# Fitting a nanobody to a bacterial PaaI family thioesterase

How does a binder grip a surface where acidic, basic and nonpolar side chains sit close together? This site on a bacterial PaaI family thioesterase spans strands and a neighboring loop, and any polar group buried there needs a partner to replace the water it loses.

The target sequence is: MRLLYLGDGEASFEAFPSRKFYNPQQRTHGGYAAALLDSAMGCAIFSRLGKESNFGTIELKVNFVRGIFAETGRLTCTGKVIHFGRRIQTAEARIIDAAGKLYAHGSGTFMVYNE

The starting nanobody is: EVQLVESGGGLVQPGGSLRLSCAASGRTSRIAKMGWFRQAPGKGRELVASILVASGSTYYPDSVEGRFTISRDNAKRMVYLQMNSLRAEDTAVYYCAADDFGDLYSDEAYWGQGTQVTVSS

A model of the two together, with the target as the first chain:
């Protein structure tokens, strides 16, 4: 997973799926997509919170649209902030292949910890 | 609120070249991916090139690989499709498309009105 862009409430990651993320049915585990979406959303929020922020995911919803396989190749996950409150933030993200096709999308709720 | 306007289509002989342009206006700063689609008579739209705005990474299907090149102007707001070694089967209306998340097949994607390319002797 490689960061492509970070700033102003947005983040994009590049990732290449591999067989090591497969479940017993020989397709990428649902947790793989969830991790990509969570990372993109969290980094989008980080881009507005700054260097010394302490925050974490408190809710993540994922919709799986297309199966991800090693042969899928390069994926991009783009996350964008929806709501940016002082303690609570929400974001959305999408996993897209090189051809522009959607594989998964989701939303999440994040909380700033001031301790 | 993104508006896309294509230009540069026309009539060309087999083996010839054309360069299509797509001018983007409006709220373009949030676009993650842009691309070119084409639609021949009686067929669905097919992607012929895409470019990821953040990295400049490109994609082409096998049918046009090596003949078509997508590029983006450094000043932003312009995307080009250089089409070389044109064939009769490249005859189509060519559309510029863009999406904030790179989901070019989304109903939320932005589209231009298209420009006709005709390859004929």
């Amino acid at each position: 997973m490689r960061l492509l862009y970070l700033g102003d409430g947005e983040a994009s990651f590049e990732a290449f799926p591999s067989r090591k993320f497969y479940n017993p049915q020989q397709r990428t585990h649902g947790g793989y997509a969830a991790a990509l979406l969570d990372s993109a959303m969290g980094c989008a929020i980080f881009s507005r919170l700054g260097k010394e922020s302490n925050f974490g995911t408190i809710e993540l919803k994922v919709n799986f649209v297309r199966g991800i396989f090693a042969e899928t190749g390069r994926l991009t996950c783009t996350g964008k902030v929806i709501h940016f409150g002082r303690r609570i933030q929400t974001a959305e993200a999408r996993i897209i292949d090189a051809a522009g096709k959607l594989y998964a999308h989701g939303s999440g709720t994040f909380m700033v910890y001031n301790e | 609120e993104v508006q896309l306007v294509e230009s540069g289509g026309g009539l060309v002989q087999p083996g010839g070249s054309l360069r299509l342009s797509c001018a983007a206006s409006g709220r373009t700063s949030r676009i993650a991916k842009m691309g070119w689609f084409r639609q021949a008579p009686g067929k669905g739209r097919e992607l012929v090139a895409s470019i990821l705005v953040a990295s400049g990474s490109t994609y082409y299907p096998d049918s046009v690989e090596g003949r078509f090149t997508i590029s983006r102007d450094n000043a932003k707001r312009m995307v080009y499709l250089q089409m070389n070694s044109l064939r009769a089967e490249d005859t189509a209306v060519y559309y510029c498309a863009a999406d904030d998340f790179g989901d070019l097949y989304s109903d939320e994607a932005y589209w231009g009105q298209g420009t006709q390319v005709t390859v004929s002797s």

All structures and effects come from computational prediction, and none has been confirmed by experiment. Numbering runs sequentially along each chain, without an antibody scheme. Each candidate carries one replacement in the nanobody and is compared with the parent sequence, the best design up to that point.

## F to Q at position 101

What happens when this CDR3 ring becomes an amide? The replacement is predicted to weaken binding sharply. F101 lies against target T78, K80, E92 and R94, whereas the candidate cannot be placed reliably. Although most of those neighbors are charged, their side chains have hydrocarbon stems, which probably fit the phenyl ring closely.

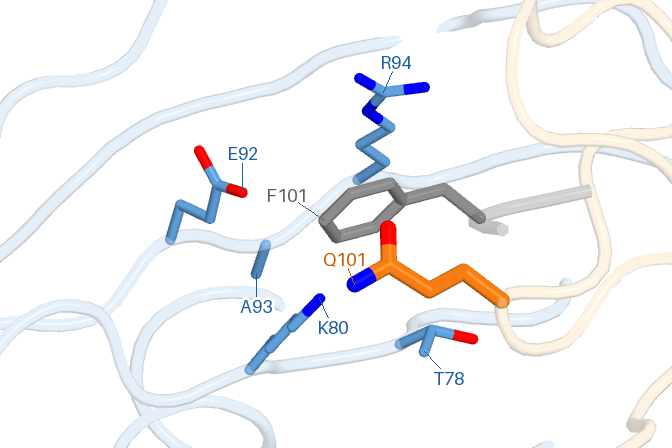
F to Q at position 101 is shown with target T78, K80, E92 and R94, with the old side chain gray, the new one orange and target residues blue. Each close-up shows one of several predicted models, with close polar atoms joined by dashes; a bond that most other predictions lack is treated as absent in the text.

## Y to S at position 59

How does a small hydroxyl side chain fare here in CDR2? It is computed to be highly unfavorable. Y59 covers A98 and A99 in the target's loop, and with serine the binding position becomes uncertain. Serine is presumably too short to cover those methyl groups.

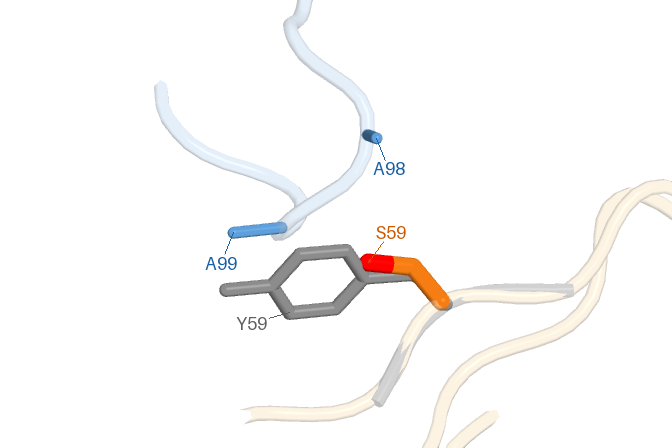
Y to S at position 59 is overlaid on the parent pose beside target A98 and A99.

## Y to W at position 59

And a larger aromatic group? Tryptophan is predicted to weaken binding greatly. No dependable arrangement replaces the tyrosine's contact with target A98 and A99, which suggests that shape matters here as well as nonpolar area.

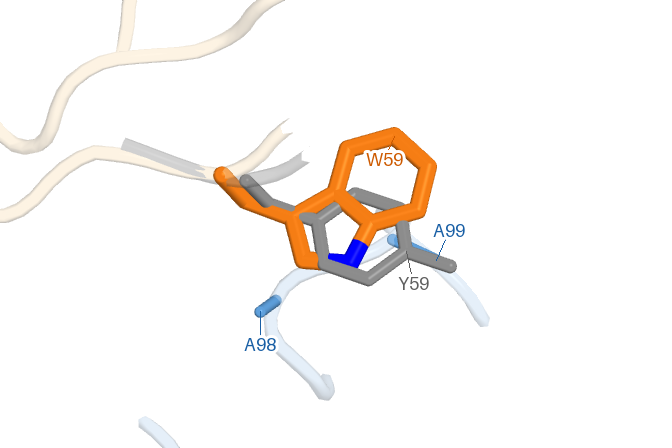
Y to W at position 59 appears beside target A98 and A99.

## D to L at position 103

What follows from exchanging a CDR3 acid for a hydrocarbon? Predicted binding weakens severely. D103 forms a salt bridge with target R94 and rests against I96. Leucine might suit I96, but it cannot pair with arginine, a likely contributor to the candidate's uncertain placement.

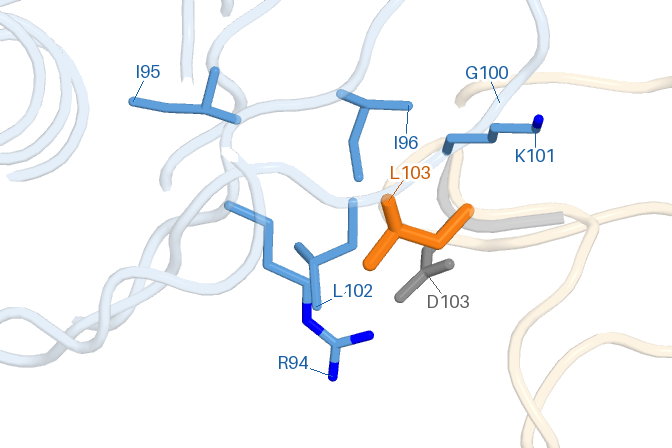
D to L at position 103 is overlaid on the parent pose near target R94, I96 and L102.

## S to W at position 106

What does added bulk do at this CDR3 position? The computed effect is strongly unfavorable. S106 only grazes target R94, yet the tryptophan candidate has no trustworthy docking arrangement. So light a contact explains little, though the large ring may crowd the interface or reshape CDR3.

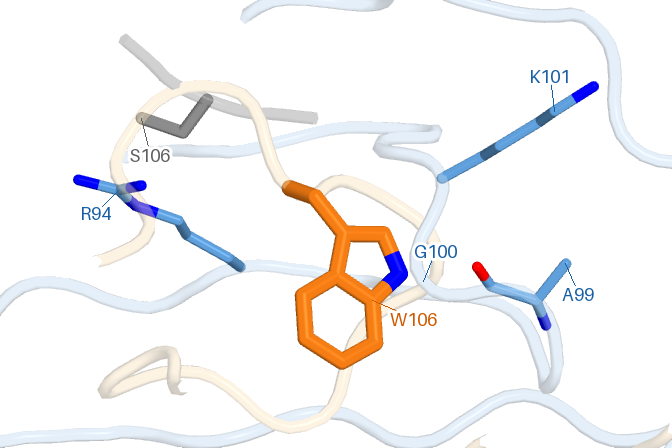
S to W at position 106 is overlaid on the parent pose near target R94, G100 and K101.

## F to V at position 101

How does a smaller nonpolar side chain compare with the ring? Valine is predicted to weaken binding by a wide margin, and its complex is poorly defined. Short and branched, it probably cannot span target T78, K80, E92 and R94 as phenylalanine does.

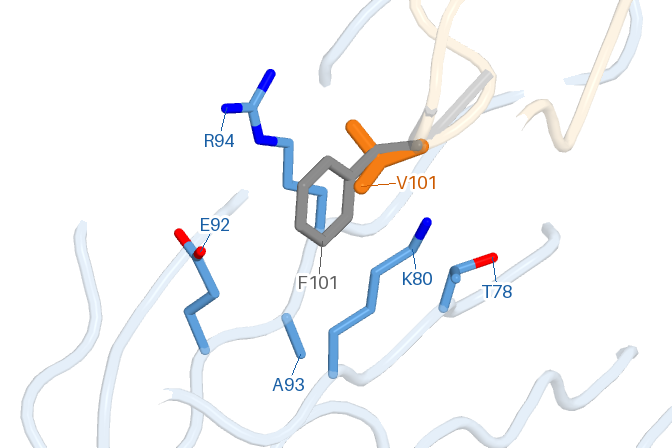
F to V at position 101 is overlaid on the parent pose among target T78, K80, E92 and R94.

## F to N at position 101

What about a short amide? Asparagine is computed to be very unfavorable. The ring's contacts across the target's strands give way to an uncertain placement. As with glutamine, the ability to form hydrogen bonds seems a poor substitute for a fitted, flat surface.

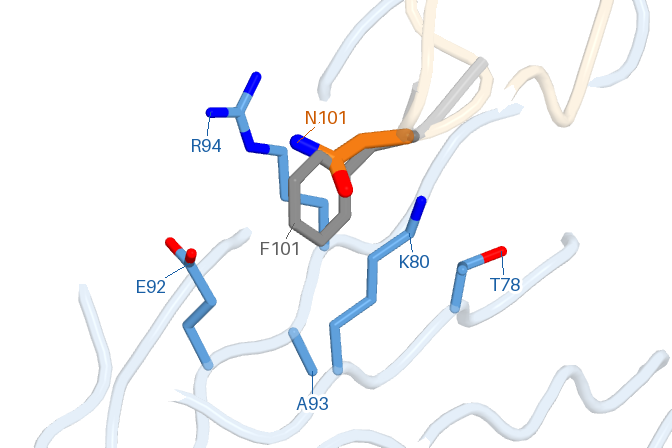
F to N at position 101 is overlaid on the parent pose with target T78, K80, E92 and R94.

## Y to M at position 59

What does a flexible, nonpolar chain do here? Methionine is predicted to weaken binding substantially and yields no reliable complex. Taken with serine and tryptophan, this suggests that target A98 and A99 suit tyrosine's particular outline.

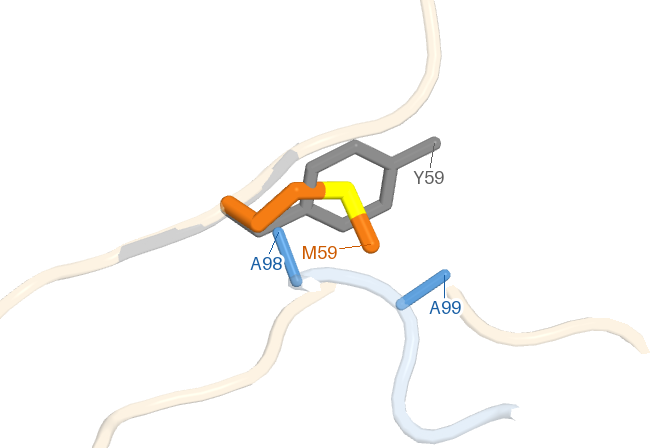
Y to M at position 59 is overlaid on the parent pose next to target A98 and A99.

## T to N at position 58

How does trading one small polar CDR2 residue for another turn out? The replacement is predicted to strengthen binding. T58 scarcely meets target R74, whereas N58 forms a hydrogen bond to it through the nanobody's backbone. Elsewhere, nanobody R30 is no longer close to the like-charged target R48, and nanobody K33 loses its hydrogen bond to the backbone of target D97.

Because the new bond uses the backbone, the benefit may come from a small adjustment of the loop, perhaps helped by reduced repulsion. This candidate becomes the parent sequence.

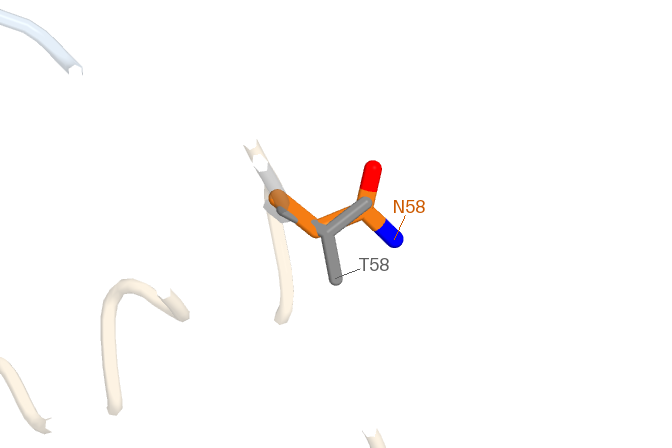
T to N at position 58 is shown with no target residue close enough to be drawn.

## F to A at position 101

With N58 in place, what happens if the ring is trimmed to a methyl group? The change is computed to be deeply unfavorable, and the binding position is unresolved. Alanine adds no bulk or polarity, so lost packing against target T78, K80, E92 and R94 is the simplest explanation.

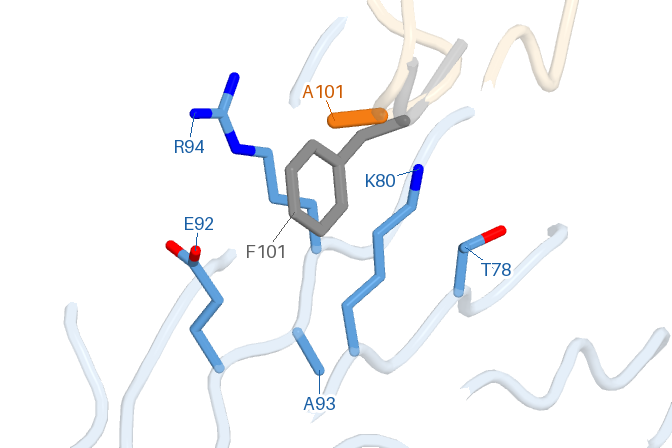
F to A at position 101 is overlaid on the parent pose facing target T78, K80, E92 and R94.

## E to P at position 108

What is the effect of proline late in CDR3? It is predicted to weaken binding drastically. Like D103, nanobody E108 forms a salt bridge with target R94, and the candidate has no dependable placement. Proline both removes the charge and restricts the backbone, so either could be responsible.

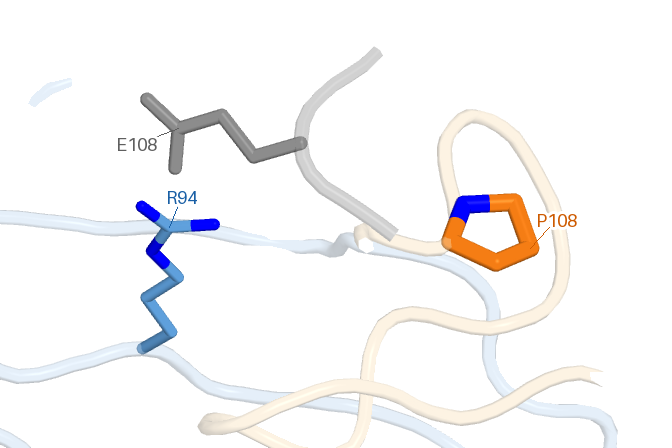
E to P at position 108 is overlaid on the parent pose near target R94.

## D to E at position 103

How much does lengthening this acid by one carbon matter? The computed result is strongly unfavorable. E103 keeps the salt bridge with target R94 and the contact with I96, and also reaches target L102. Nanobody K33 regains its hydrogen bond to the target's D97 backbone but leaves G100, while nanobody L52 loses contact with target T76.

These contacts do not fully explain so large a penalty. The longer chain may preserve its salt bridge only by shifting the surrounding interface.

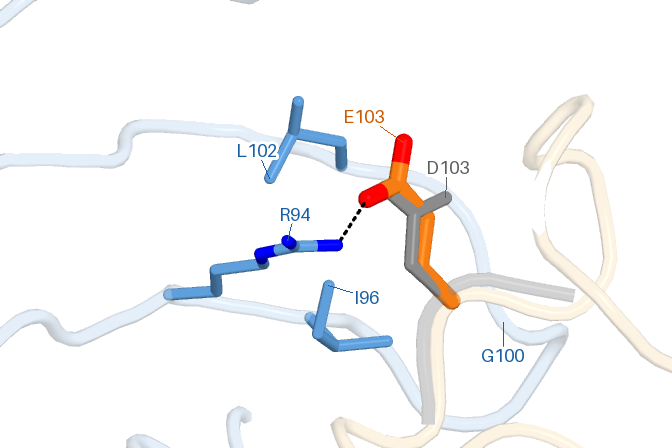
D to E at position 103 is shown with target R94, I96, G100 and L102.

## F to Y at position 101

What does adding a hydroxyl to the ring do? Tyrosine is predicted to weaken binding markedly, leaving the complex uncertain. The space among target T78, K80, E92 and R94 may offer that hydroxyl neither room nor a well-placed partner. Aromatic character alone appears insufficient.

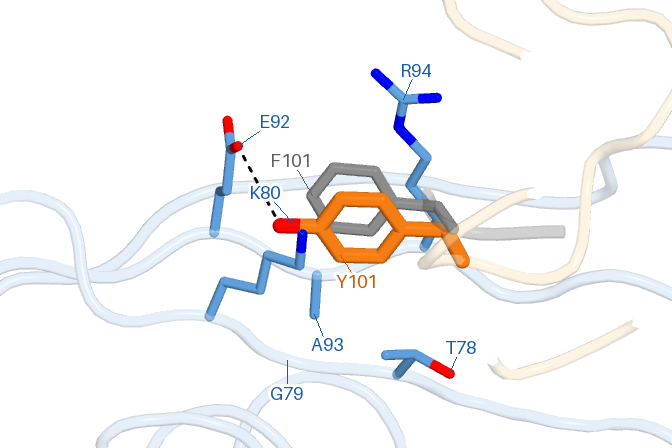
F to Y at position 101 is shown among target T78, G79, K80, E92 and R94.

## D to Y at position 103

How does an aromatic residue compare with this acid? It is computed to be highly unfavorable, with no reliable placement. Tyrosine can in principle stack on arginine, but here it seems unable to replace the compact, charged fit of D103 against target R94 and I96.

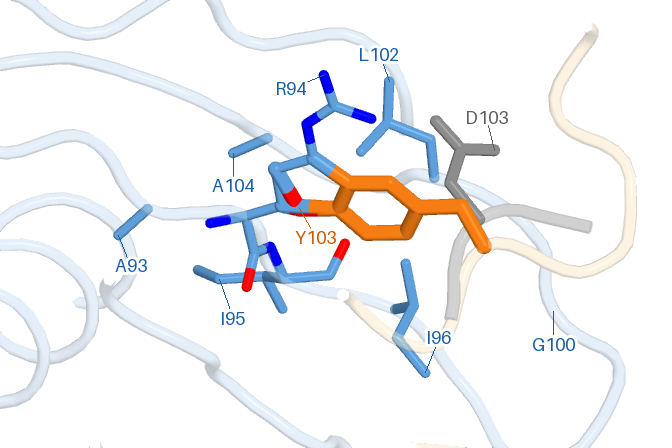
D to Y at position 103 appears near target R94, I96, G100 and L102.

## K to L at position 33

What happens when a CDR1 lysine becomes leucine? The replacement is predicted to strengthen binding. K33 forms a hydrogen bond to the backbone of target A98 and lies against G100, whereas L33 only brushes target R74, D97, A98 and G100. Nanobody L52 gains contact with target R74, while N58 loses its backbone hydrogen bond to that arginine.

Leucine's light contacts hardly explain the gain. Removing a partly buried positive charge near R74 may be worth more than the lost hydrogen bonds. This candidate, carrying N58 and L33, becomes the parent sequence.

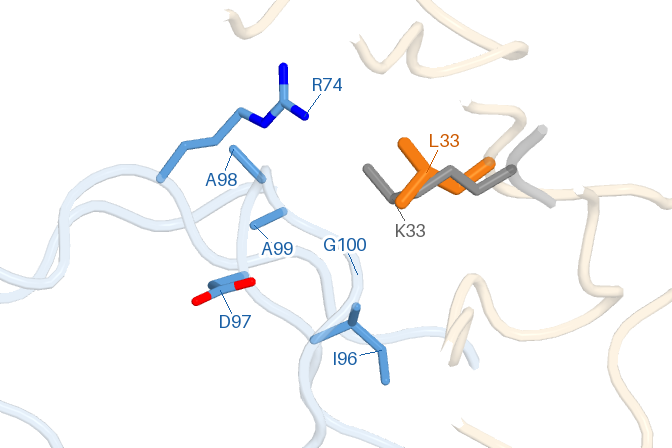
K to L at position 33 is shown beside target R74, D97, A98 and G100.

## L to R at position 104

What does a long, basic side chain do at this point in CDR3? Predicted binding weakens greatly. L104 lies against target G100, and their backbones share a hydrogen bond. Arginine could in principle keep that bond, but the candidate cannot be positioned with confidence, so its length or charge may disturb the close approach.

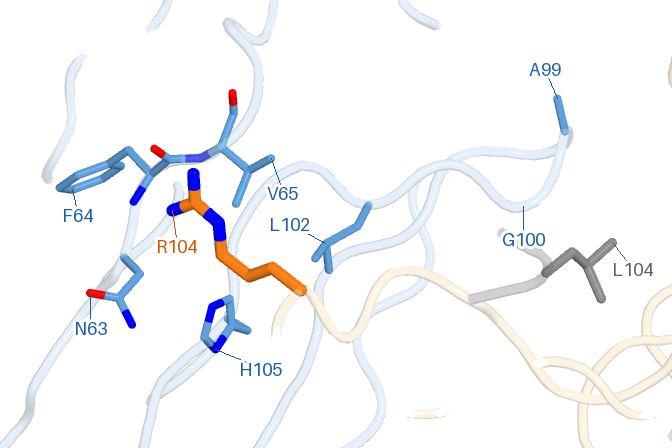
L to R at position 104 is overlaid on the parent pose near target A99, G100 and L102.

## R to W at position 30

How does tryptophan fare in place of this CDR1 arginine? It is computed to be unfavorable. R30 rests against target Y5 and E10 and forms a salt bridge with E10. W30 keeps the Y5 contact, and its backbone forms hydrogen bonds to target E10 and K80. Nanobody S29 also gains a hydrogen bond to K80, while nanobody D100 trades its backbone bond to K80 for a salt bridge. The new contacts apparently fail to repay the lost pairing with E10.

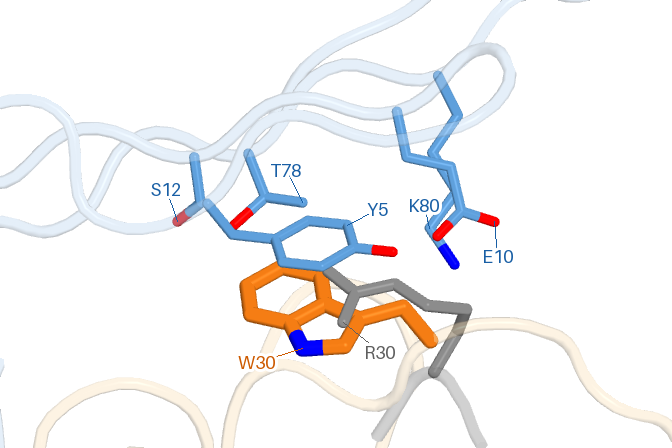
R to W at position 30 is shown with target Y5, E10 and K80.

## D to Y at position 103

What does this replacement do now that the parent sequence carries L33? It is again predicted to weaken binding severely. The contacts of D103 with target R94 and I96 give way to an uncertain placement, suggesting that the preference for aspartate holds with either residue at position 33.

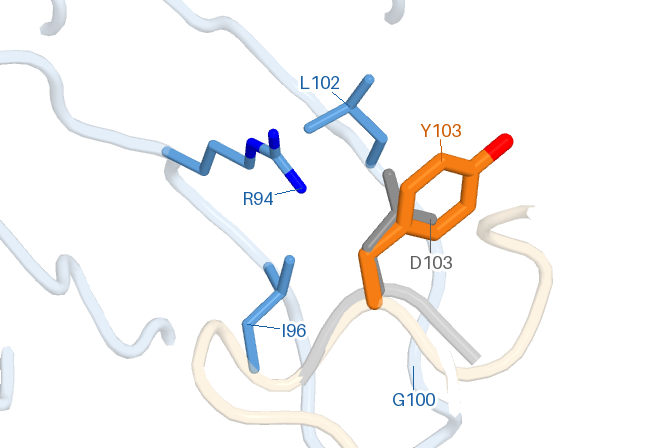
D to Y at position 103 is shown with target R94, I96, G100 and L102.

## The resulting design

The best design combines T to N at position 58 with K to L at position 33. It is predicted to bind much more strongly than the starting nanobody, through a confidently modelled interface.

Its sequence is: EVQLVESGGGLVQPGGSLRLSCAASGRTSRIALMGWFRQAPGKGRELVASILVASGSNYYPDSVEGRFTISRDNAKRMVYLQMNSLRAEDTAVYYCAADDFGDLYSDEAYWGQGTQVTVSS

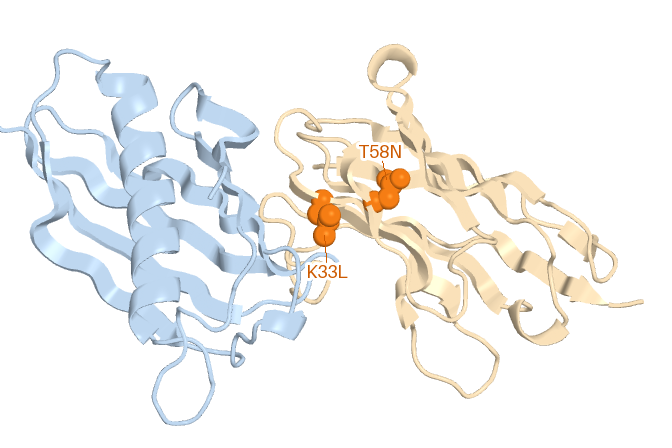
The final complex shows the target in pale blue, the nanobody in pale orange and the side chains that differ from the start as orange spheres.

## What this target wants from a binder

On the target's strands, the predictions favor phenylalanine at nanobody position 101, lying across T78, K80, E92 and R94. They favor acids at 103 and 108 to pair with target R94, specifically the short aspartate at 103, and arginine at 30 to pair with target E10.

Along the target's loop, they favor tyrosine at 59 over A98 and A99, and leucine at 104 against G100. Nanobody L47, S50 and Y105 also meet this loop, L52 contacts target L4, R74 and T76, and the D100 backbone bonds to target K80, though none of these nanobody residues is varied here.

The computed gains come from leucine at 33 and asparagine at 58, both near target R74 and neither making strong contacts in the final model. The predictions argue against reshaping the side chains at 59, 101 and 103, even conservatively, and against tryptophan at 30 or 106, arginine at 104 and proline at 108.